Q: The antibody Fv covers a surface of strands, loops and part of a helix on a nuclear transport factor 2 family protein from Sphingomonadaceae.

Target: MDPVQTLLAIEAIRNLKARYFYCLDTKDWDGFTQVWAPQMAHEMIAEQQKIAGPREDFVAYVAKALAGVVTVHHGHNPQIEITSPTTARAIWPFVDRLKPGPQAHPGAPELIGYGHYHETYEKSEEAGWQIKTQLVTRLRLDRPGAPGFDHAV

Starting Fv: VH: EVQLVESGGGLVQPGGSLRLSCAASGFSLSTYSMHWVRQAPGQGLEWVAYINLKERYASYADSVKGRFTISADTSKNTAYLQMNSLRAEDTAVYYCARPDGPVYSRDSTGGLAYWGQGTLVTVSS VL: DIQMTQSPSSLSASVGDRVTITCRASQSIFHNLAWYQQKPGKAPKLLIYSADELESGVPSRFSGSRSGTDFTLTISSLQPEDFATYYCQQYNGLWPYYTFGQGTKVEIK

Predicted starting complex, target first:
Amino acid sequence: MDPVQTLLAIEAIRNLKARYFYCLDTKDWDGFTQVWAPQMAHEMIAEQQKIAGPREDFVAYVAKALAGVVTVHHGHNPQIEITSPTTARAIWPFVDRLKPGPQAHPGAPELIGYGHYHETYEKSEEAGWQIKTQLVTRLRLDRPGAPGFDHAV
Amino acid sequence: EVQLVESGGGLVQPGGSLRLSCAASGFSLSTYSMHWVRQAPGQGLEWVAYINLKERYASYADSVKGRFTISADTSKNTAYLQMNSLRAEDTAVYYCARPDGPVYSRDSTGGLAYWGQGTLVTVSS
Amino acid sequence: DIQMTQSPSSLSASVGDRVTITCRASQSIFHNLAWYQQKPGKAPKLLIYSADELESGVPSRFSGSRSGTDFTLTISSLQPEDFATYYCQQYNGLWPYYTFGQGTKVEIK
């Protein structure tokens, strides 16, 4: 693959992931749907979640799980590899922060997670680059201010 | 061999307090979550509490929030359930239980693979 | 809060019968469901995790399945040792909270 085309693909994937974070955190579920391939897979190891199939099913699940929850997701310093003119993979270090509002999960603590996204991408003529698979691994998950947390720990 | 042994059950009056212990062997408590599950006489299973030492987090069933406190001492490899303001409806066999795998492992499925034999708590005047 | 509705509350069957027990979750829990067997005076025993994965050492006559929010435990050929009460349990790793179904008592005719 031509080096210029490789660099353009890398930048397109960076922008794709930026749109992922923006749509997720602003609850733009239509925009969030469009960052995913029509058939996709998602797994979160620490959260014990595994989903595969139509992107609309995954987005509906996320929208319900995050209703009333303020979220901030920041990824950075990616390792991106273009594996063909239409396929790629990446590893993104990330931090996320999820804060339930008073009516969402009353009394639940804020979640602060640290880990990596492990992603694959595919490019189509009509949609450009989209996320095909996502595996989320965590190194650390903090729940500051949890009631009873400090007892005999 | 993984083993969990509950102790500290007994007869207590309403409004009283009791502390249950769950001694663990064959694994390090510091890398697993631990649960308390109770069963009233002739009734079904009811989840009571959960602790994850790696996340320094505990969660409680609504029926016990504010009255019960789950904790652990990793130097003794033992989990505890401090039960305060006990009521007659807290009468049950109390089990401690552990998932298949450690926290953050693909083996940690949330299914409770290891159980103790239980300790009876009777709350009556 | 996630509710688990288990049915039937009890059943009677003969040795060799195919037995099915169902649980319905009040919202999507995907594959995050376990099945347990409990005999009188004993601690529960994990049978199925992740909705359809057989726990090590559990006989292959036990199986689990999921359709949306409906979950089924099947015993393909009931044995005398399968007389017990069966429970489903949902689990959620995001804000850990666990819920059991009310149980199904299986009696052998």

How do they meet?

A: Residues marked heavy or light are the antibody's, the rest are the target's, and numbering is sequential along each chain. CDR-H2 covers L141, R143 and F149, while CDR-H3 lies along E43 to Q48. CDR-L1 reaches I51 and Y61, and CDR-L3 meets H105 and L111. All structures and binding outcomes here are computed predictions, not measurements.

Q: With the starting Fv as the template, what does heavy S105G+T109N with light G93S+L94I do?

A: Heavy S105 grazes I45, heavy T109 grazes Q48, and light G93 skims E47 and R143. Light L94 rests against L111 and hydrogen-bonds to R143 through its backbone. The variant ranks far lower. It has no reliable pose, so contacts cannot explain the drop.

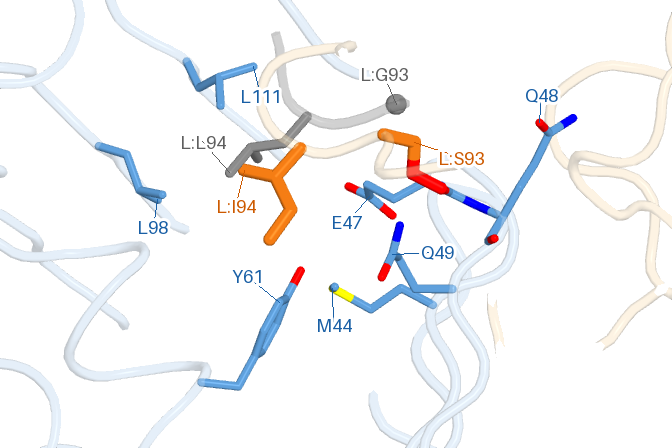
Light L94I+G93S is shown near target E47, L98 and L111, with old side chains gray, new ones orange and target residues blue. These views use one predicted model apiece and draw its polar contacts as dashes; the text counts only contacts that most of the models share.

Q: What about light H31Y?

A: Light H31, in CDR-L1, just reaches K50. The replacement is predicted to strengthen binding, and this variant becomes the template. The tyrosine brushes K50 and A52, while light N92 gains packing and a hydrogen bond with Y61, and light L94 meets M44. The larger ring may help by settling the neighboring loops against the target.

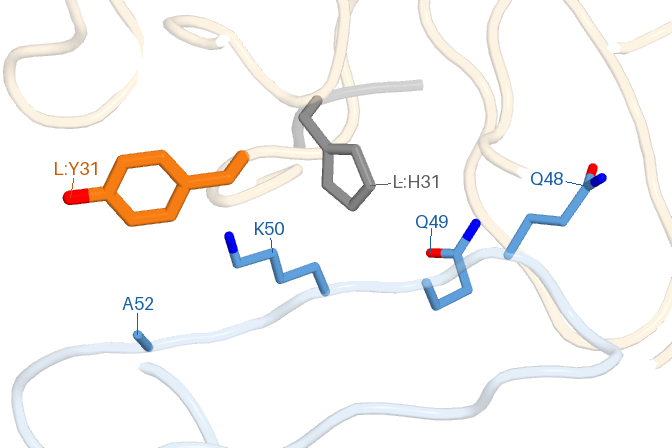
Light H31Y is shown with target Q48, Q49, K50 and A52.

Q: And heavy R106V+T109N with light Y31V+W95A?

A: Heavy R106 forms a salt bridge with E43 and lies against I45 and L135, and the heavy T109 backbone bonds to Q48. Light Y31 brushes K50 and A52, while light W95 nestles among V69, L98, P100, H105, A108, P109 and L111. The combination is computed to be highly unfavorable, and no dependable pose emerges. Losing both a salt bridge and a well-enclosed ring is a plausible cause, though no replacement is isolated.

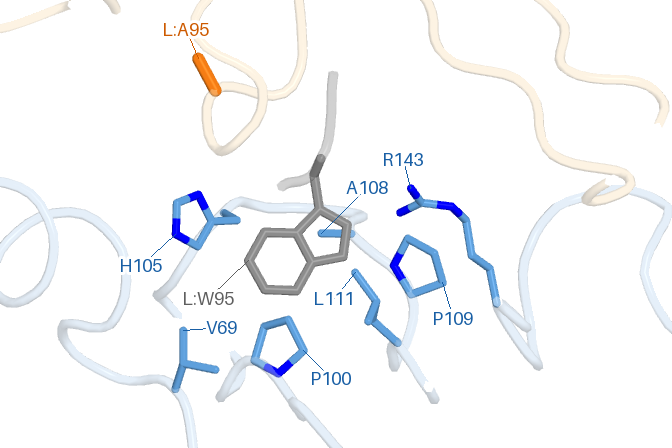
Light W95A, with the variant laid onto the earlier design's pose, is shown among target V69, P100, H105 and L111.

Q: How does heavy S108N fare?

A: Heavy S108, in CDR-H3, hydrogen-bonds to Q48. Asparagine is predicted to boost binding and joins the template. It packs against Q48 in place of that bond, suggesting that a somewhat larger polar side chain fits the glutamine better.

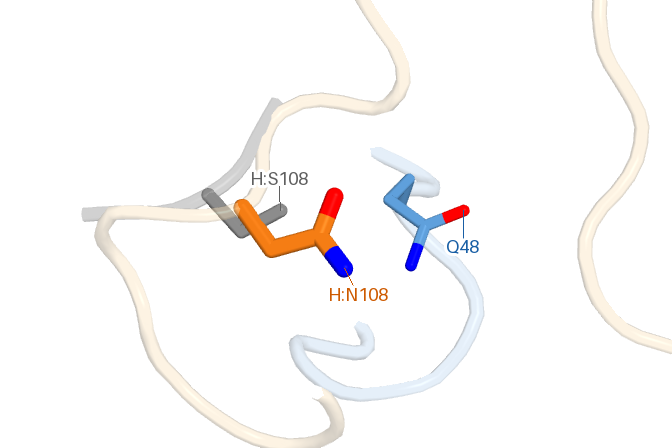
Heavy S108N is shown beside target Q48.

Q: What does heavy V103I do?

A: Heavy V103, also in CDR-H3, has no lasting contact with the target. Predicted binding is essentially unchanged, so the template stays. Isoleucine makes no consistent contact either, which probably explains why the extra carbon matters so little.

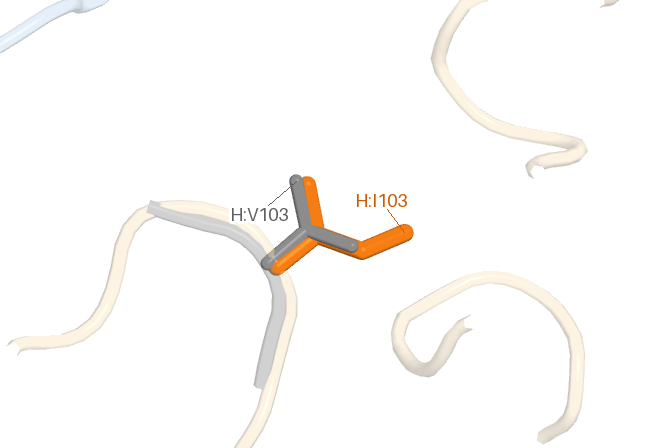
Heavy V103I is shown with no target residue close enough to draw.

Q: What about heavy A58D+S105R with light F30L+G93R?

A: Heavy A58 skims P147 to F149, and heavy S105 skims I45. Light F30 leans on I51 and Y61, while light G93 grazes E47 and R143. This variant is predicted to weaken binding. Light L30 keeps both partners and light R93 presses on E47, but heavy N108 and light Y91 lose their packing with Q48, and light L94 loses L98. Those losses may account for the decline, without singling out a replacement.

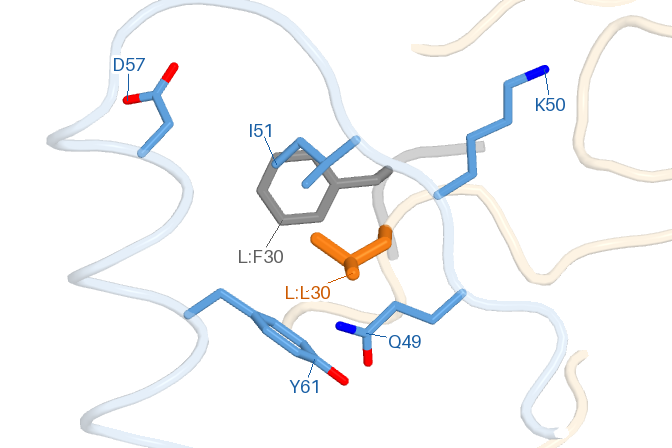
Light F30L is shown with target I51, D57 and Y61.

Q: And light G93R alone?

A: The glycine sits in CDR-L3, at the fringe of E47 and R143. Arginine is predicted to destabilize the complex severely. Yet it contacts M44, E47 and Q49 and hydrogen-bonds to Q49, so the contacts do not explain the result. The loop may need glycine's small size or backbone freedom.

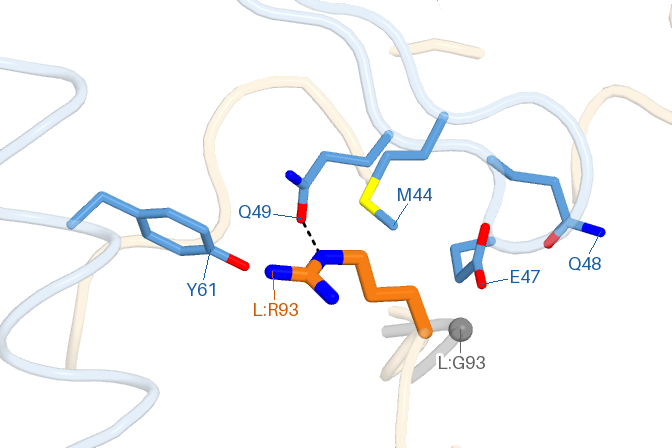
Light G93R is shown with target M44, E47 and Q49.

Q: What happens with heavy G110L?

A: Heavy G110, in CDR-H3, makes faint contact with Q48. The variant ranks far below the template. Leucine lies against Q48, and heavy N108 loses its own packing there. The added bulk probably disrupts a better arrangement around the glutamine.

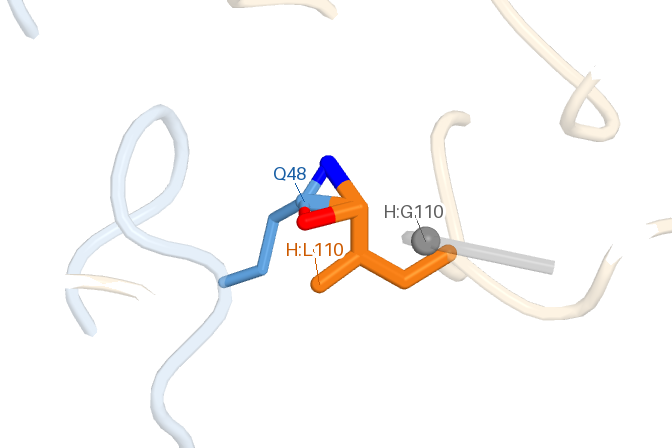
Heavy G110L is shown beside target Q48.

Q: How about heavy S28T+V103I with light S28V+F30G?

A: Neither heavy residue consistently reaches the target. Light S28 grazes Y61, and light F30 rests on I51 and Y61. The set is computed to be favorable, and all four replacements enter the template.

Light V28 now sits against D57 and Y61 on the helix, light G30 only skims K50 and I51, and light Y31 settles onto A52, although heavy Y104 loses L139. Valine may supply a nonpolar contact while glycine lets CDR-L1 approach the strand. The heavy replacements remain out of contact, which points toward the light pair, but their shares cannot be separated.

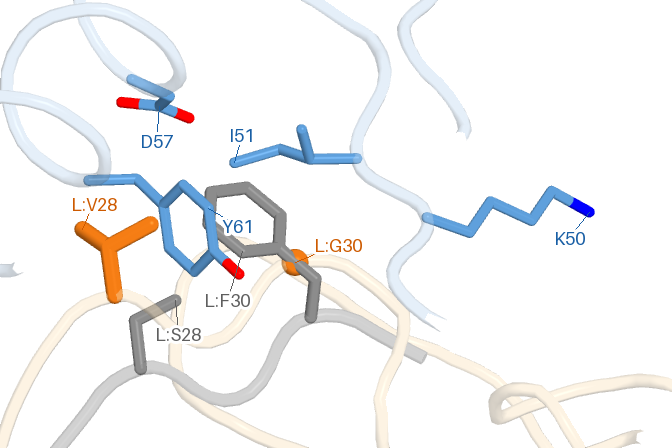
Light F30G+S28V is shown with target K50, I51, D57 and Y61.

Q: What does light V28D do?

A: Light V28 lies against D57 and Y61. Aspartate is predicted to diminish binding sharply. It keeps Y61 but loses D57, and the hydrogen bonds from light N32 and light Y91 to Q49 disappear. Repulsion between the two carboxylates likely shifts the light chain's loops.

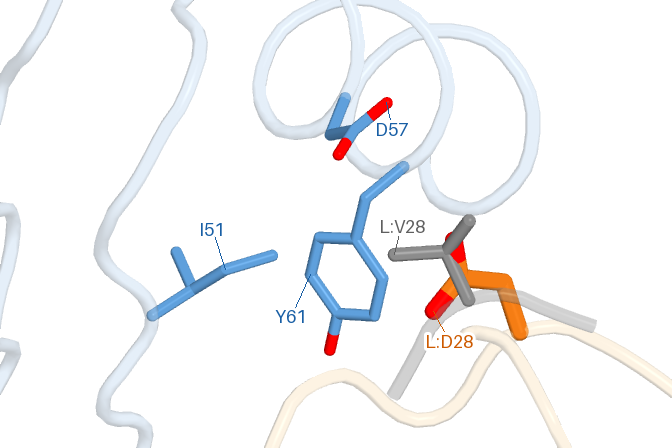
Light V28D is shown with target I51, D57 and Y61.

Q: And heavy L112F?

A: Heavy L112, near the end of CDR-H3, makes no sustained target contact. The variant ranks about level with the template and is not kept. Phenylalanine also stays off the target, so this position seems to tolerate a ring without benefiting from it.

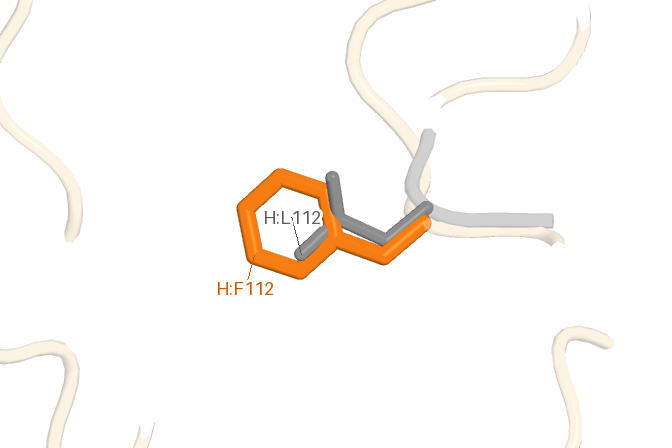
Heavy L112F is shown with no target residue near enough to appear.

Q: How does heavy E55L fare?

A: Heavy E55, in CDR-H2, rests on L141 and forms a salt bridge with R143. Leucine is predicted to weaken binding. It touches both residues but cannot pair with the charge, and heavy Y104 loses its packing with L141. Nonpolar contact apparently does not make up for the salt bridge.

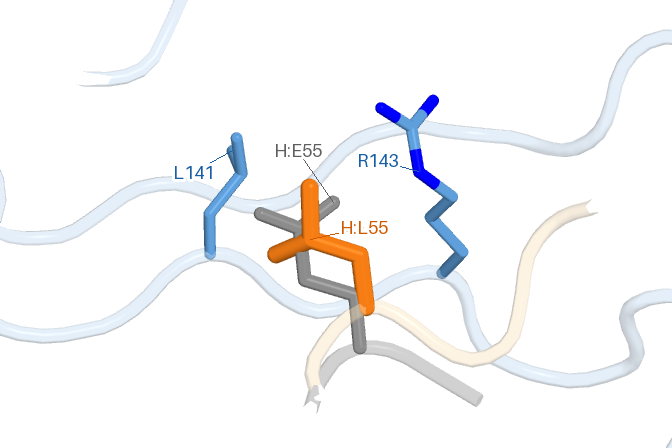
Heavy E55L is shown with target L141 and R143.

Q: What about heavy Y57W+T109L+G110T with light P96E?

A: Heavy Y57 lies against P109 and R143, heavy T109 and G110 skim Q48, and light P96 grazes R143. This variant ranks lower. Heavy W57 bonds to the L141 backbone, heavy T110 engages Q48, and light E96 meets R143. However, R143 loses its salt bridge with heavy E55 and its hydrogen bond with light L94, and heavy E55 ends up near the like-charged D142. Disturbing that network may outweigh the gains, though the responsible replacement is unclear.

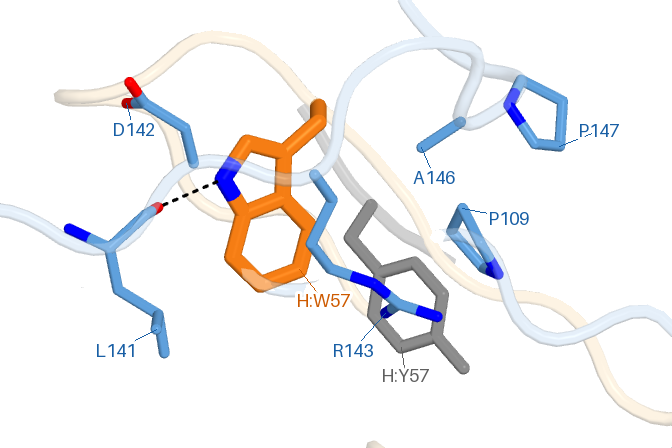
Heavy Y57W is shown with target P109, L141, D142 and R143.

Q: And heavy R56Y with light I29Y+N32H+N92T?

A: Heavy R56 rests on F149. Light I29 brushes K50 and Y61, light N92 brushes Q49, and light N32 hydrogen-bonds to Q49 and the K50 backbone. Together, the replacements are computed to be strongly unfavorable. Heavy Y56 keeps F149, but light H32 bonds to the E47 and Q48 backbones instead. Light T92 loses contact, light Y91 loses its bond to Q49, and light V28 no longer packs against Y61. CDR-L1 may have slipped along the strand, though no single replacement can be blamed.

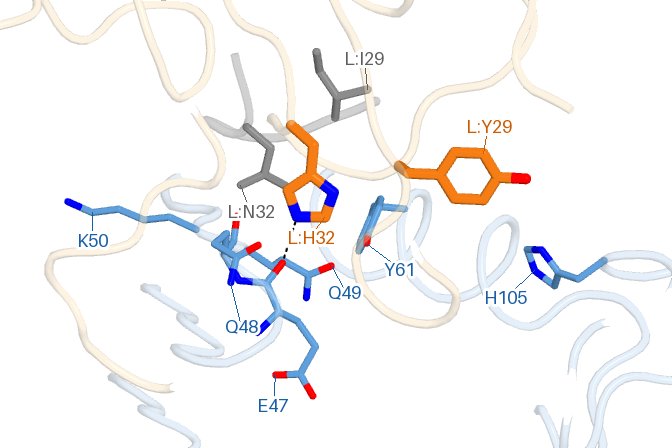
Light N32H+I29Y is shown with target E47, Q48, Q49, K50 and Y61.

Q: Which design is best overall?

A: The template carrying heavy S28T+V103I+S108N and light S28V+F30G+H31Y. It ranks far higher than the start, and its interface is predicted with confidence.

Final Fv: VH: EVQLVESGGGLVQPGGSLRLSCAASGFTLSTYSMHWVRQAPGQGLEWVAYINLKERYASYADSVKGRFTISADTSKNTAYLQMNSLRAEDTAVYYCARPDGPIYSRDNTGGLAYWGQGTLVTVSS VL: DIQMTQSPSSLSASVGDRVTITCRASQVIGYNLAWYQQKPGKAPKLLIYSADELESGVPSRFSGSRSGTDFTLTISSLQPEDFATYYCQQYNGLWPYYTFGQGTKVEIK

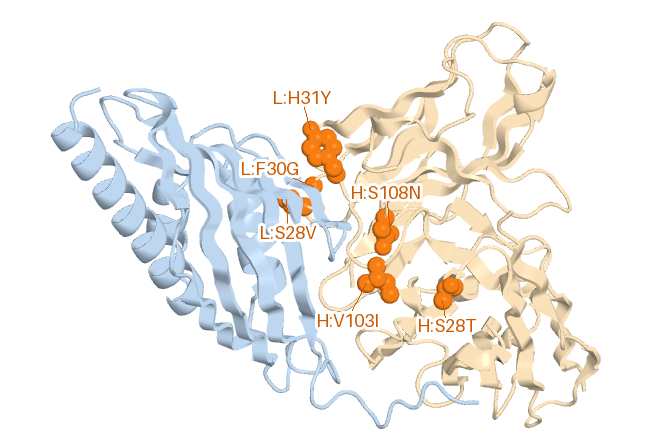
The whole final complex is shown with the target pale blue, the binder pale orange and side chains that differ from the start as orange spheres.

Q: What does this target want from a binder?

A: The predictions favor a compact nonpolar residue at light 28 against D57 and Y61, accompanied by glycine at light 30. They also favor tyrosine at light 31 along K50 to A52, asparagine at heavy 108 against Q48, and an acid at heavy 55 to pair with R143.

Other residues carry the modeled interface, although none is varied alone: light W95 in its largely nonpolar pocket, light N32 bonding to Q49 and K50, heavy Y104 on A46 and L141, and heavy R106 paired with E43.

The predictions disfavor a negative charge facing D57 and bulky replacements for the glycines at light 93 and heavy 110. Added contacts are no guarantee of a higher rank, especially when they disturb existing ones around Q48, Q49 and R143.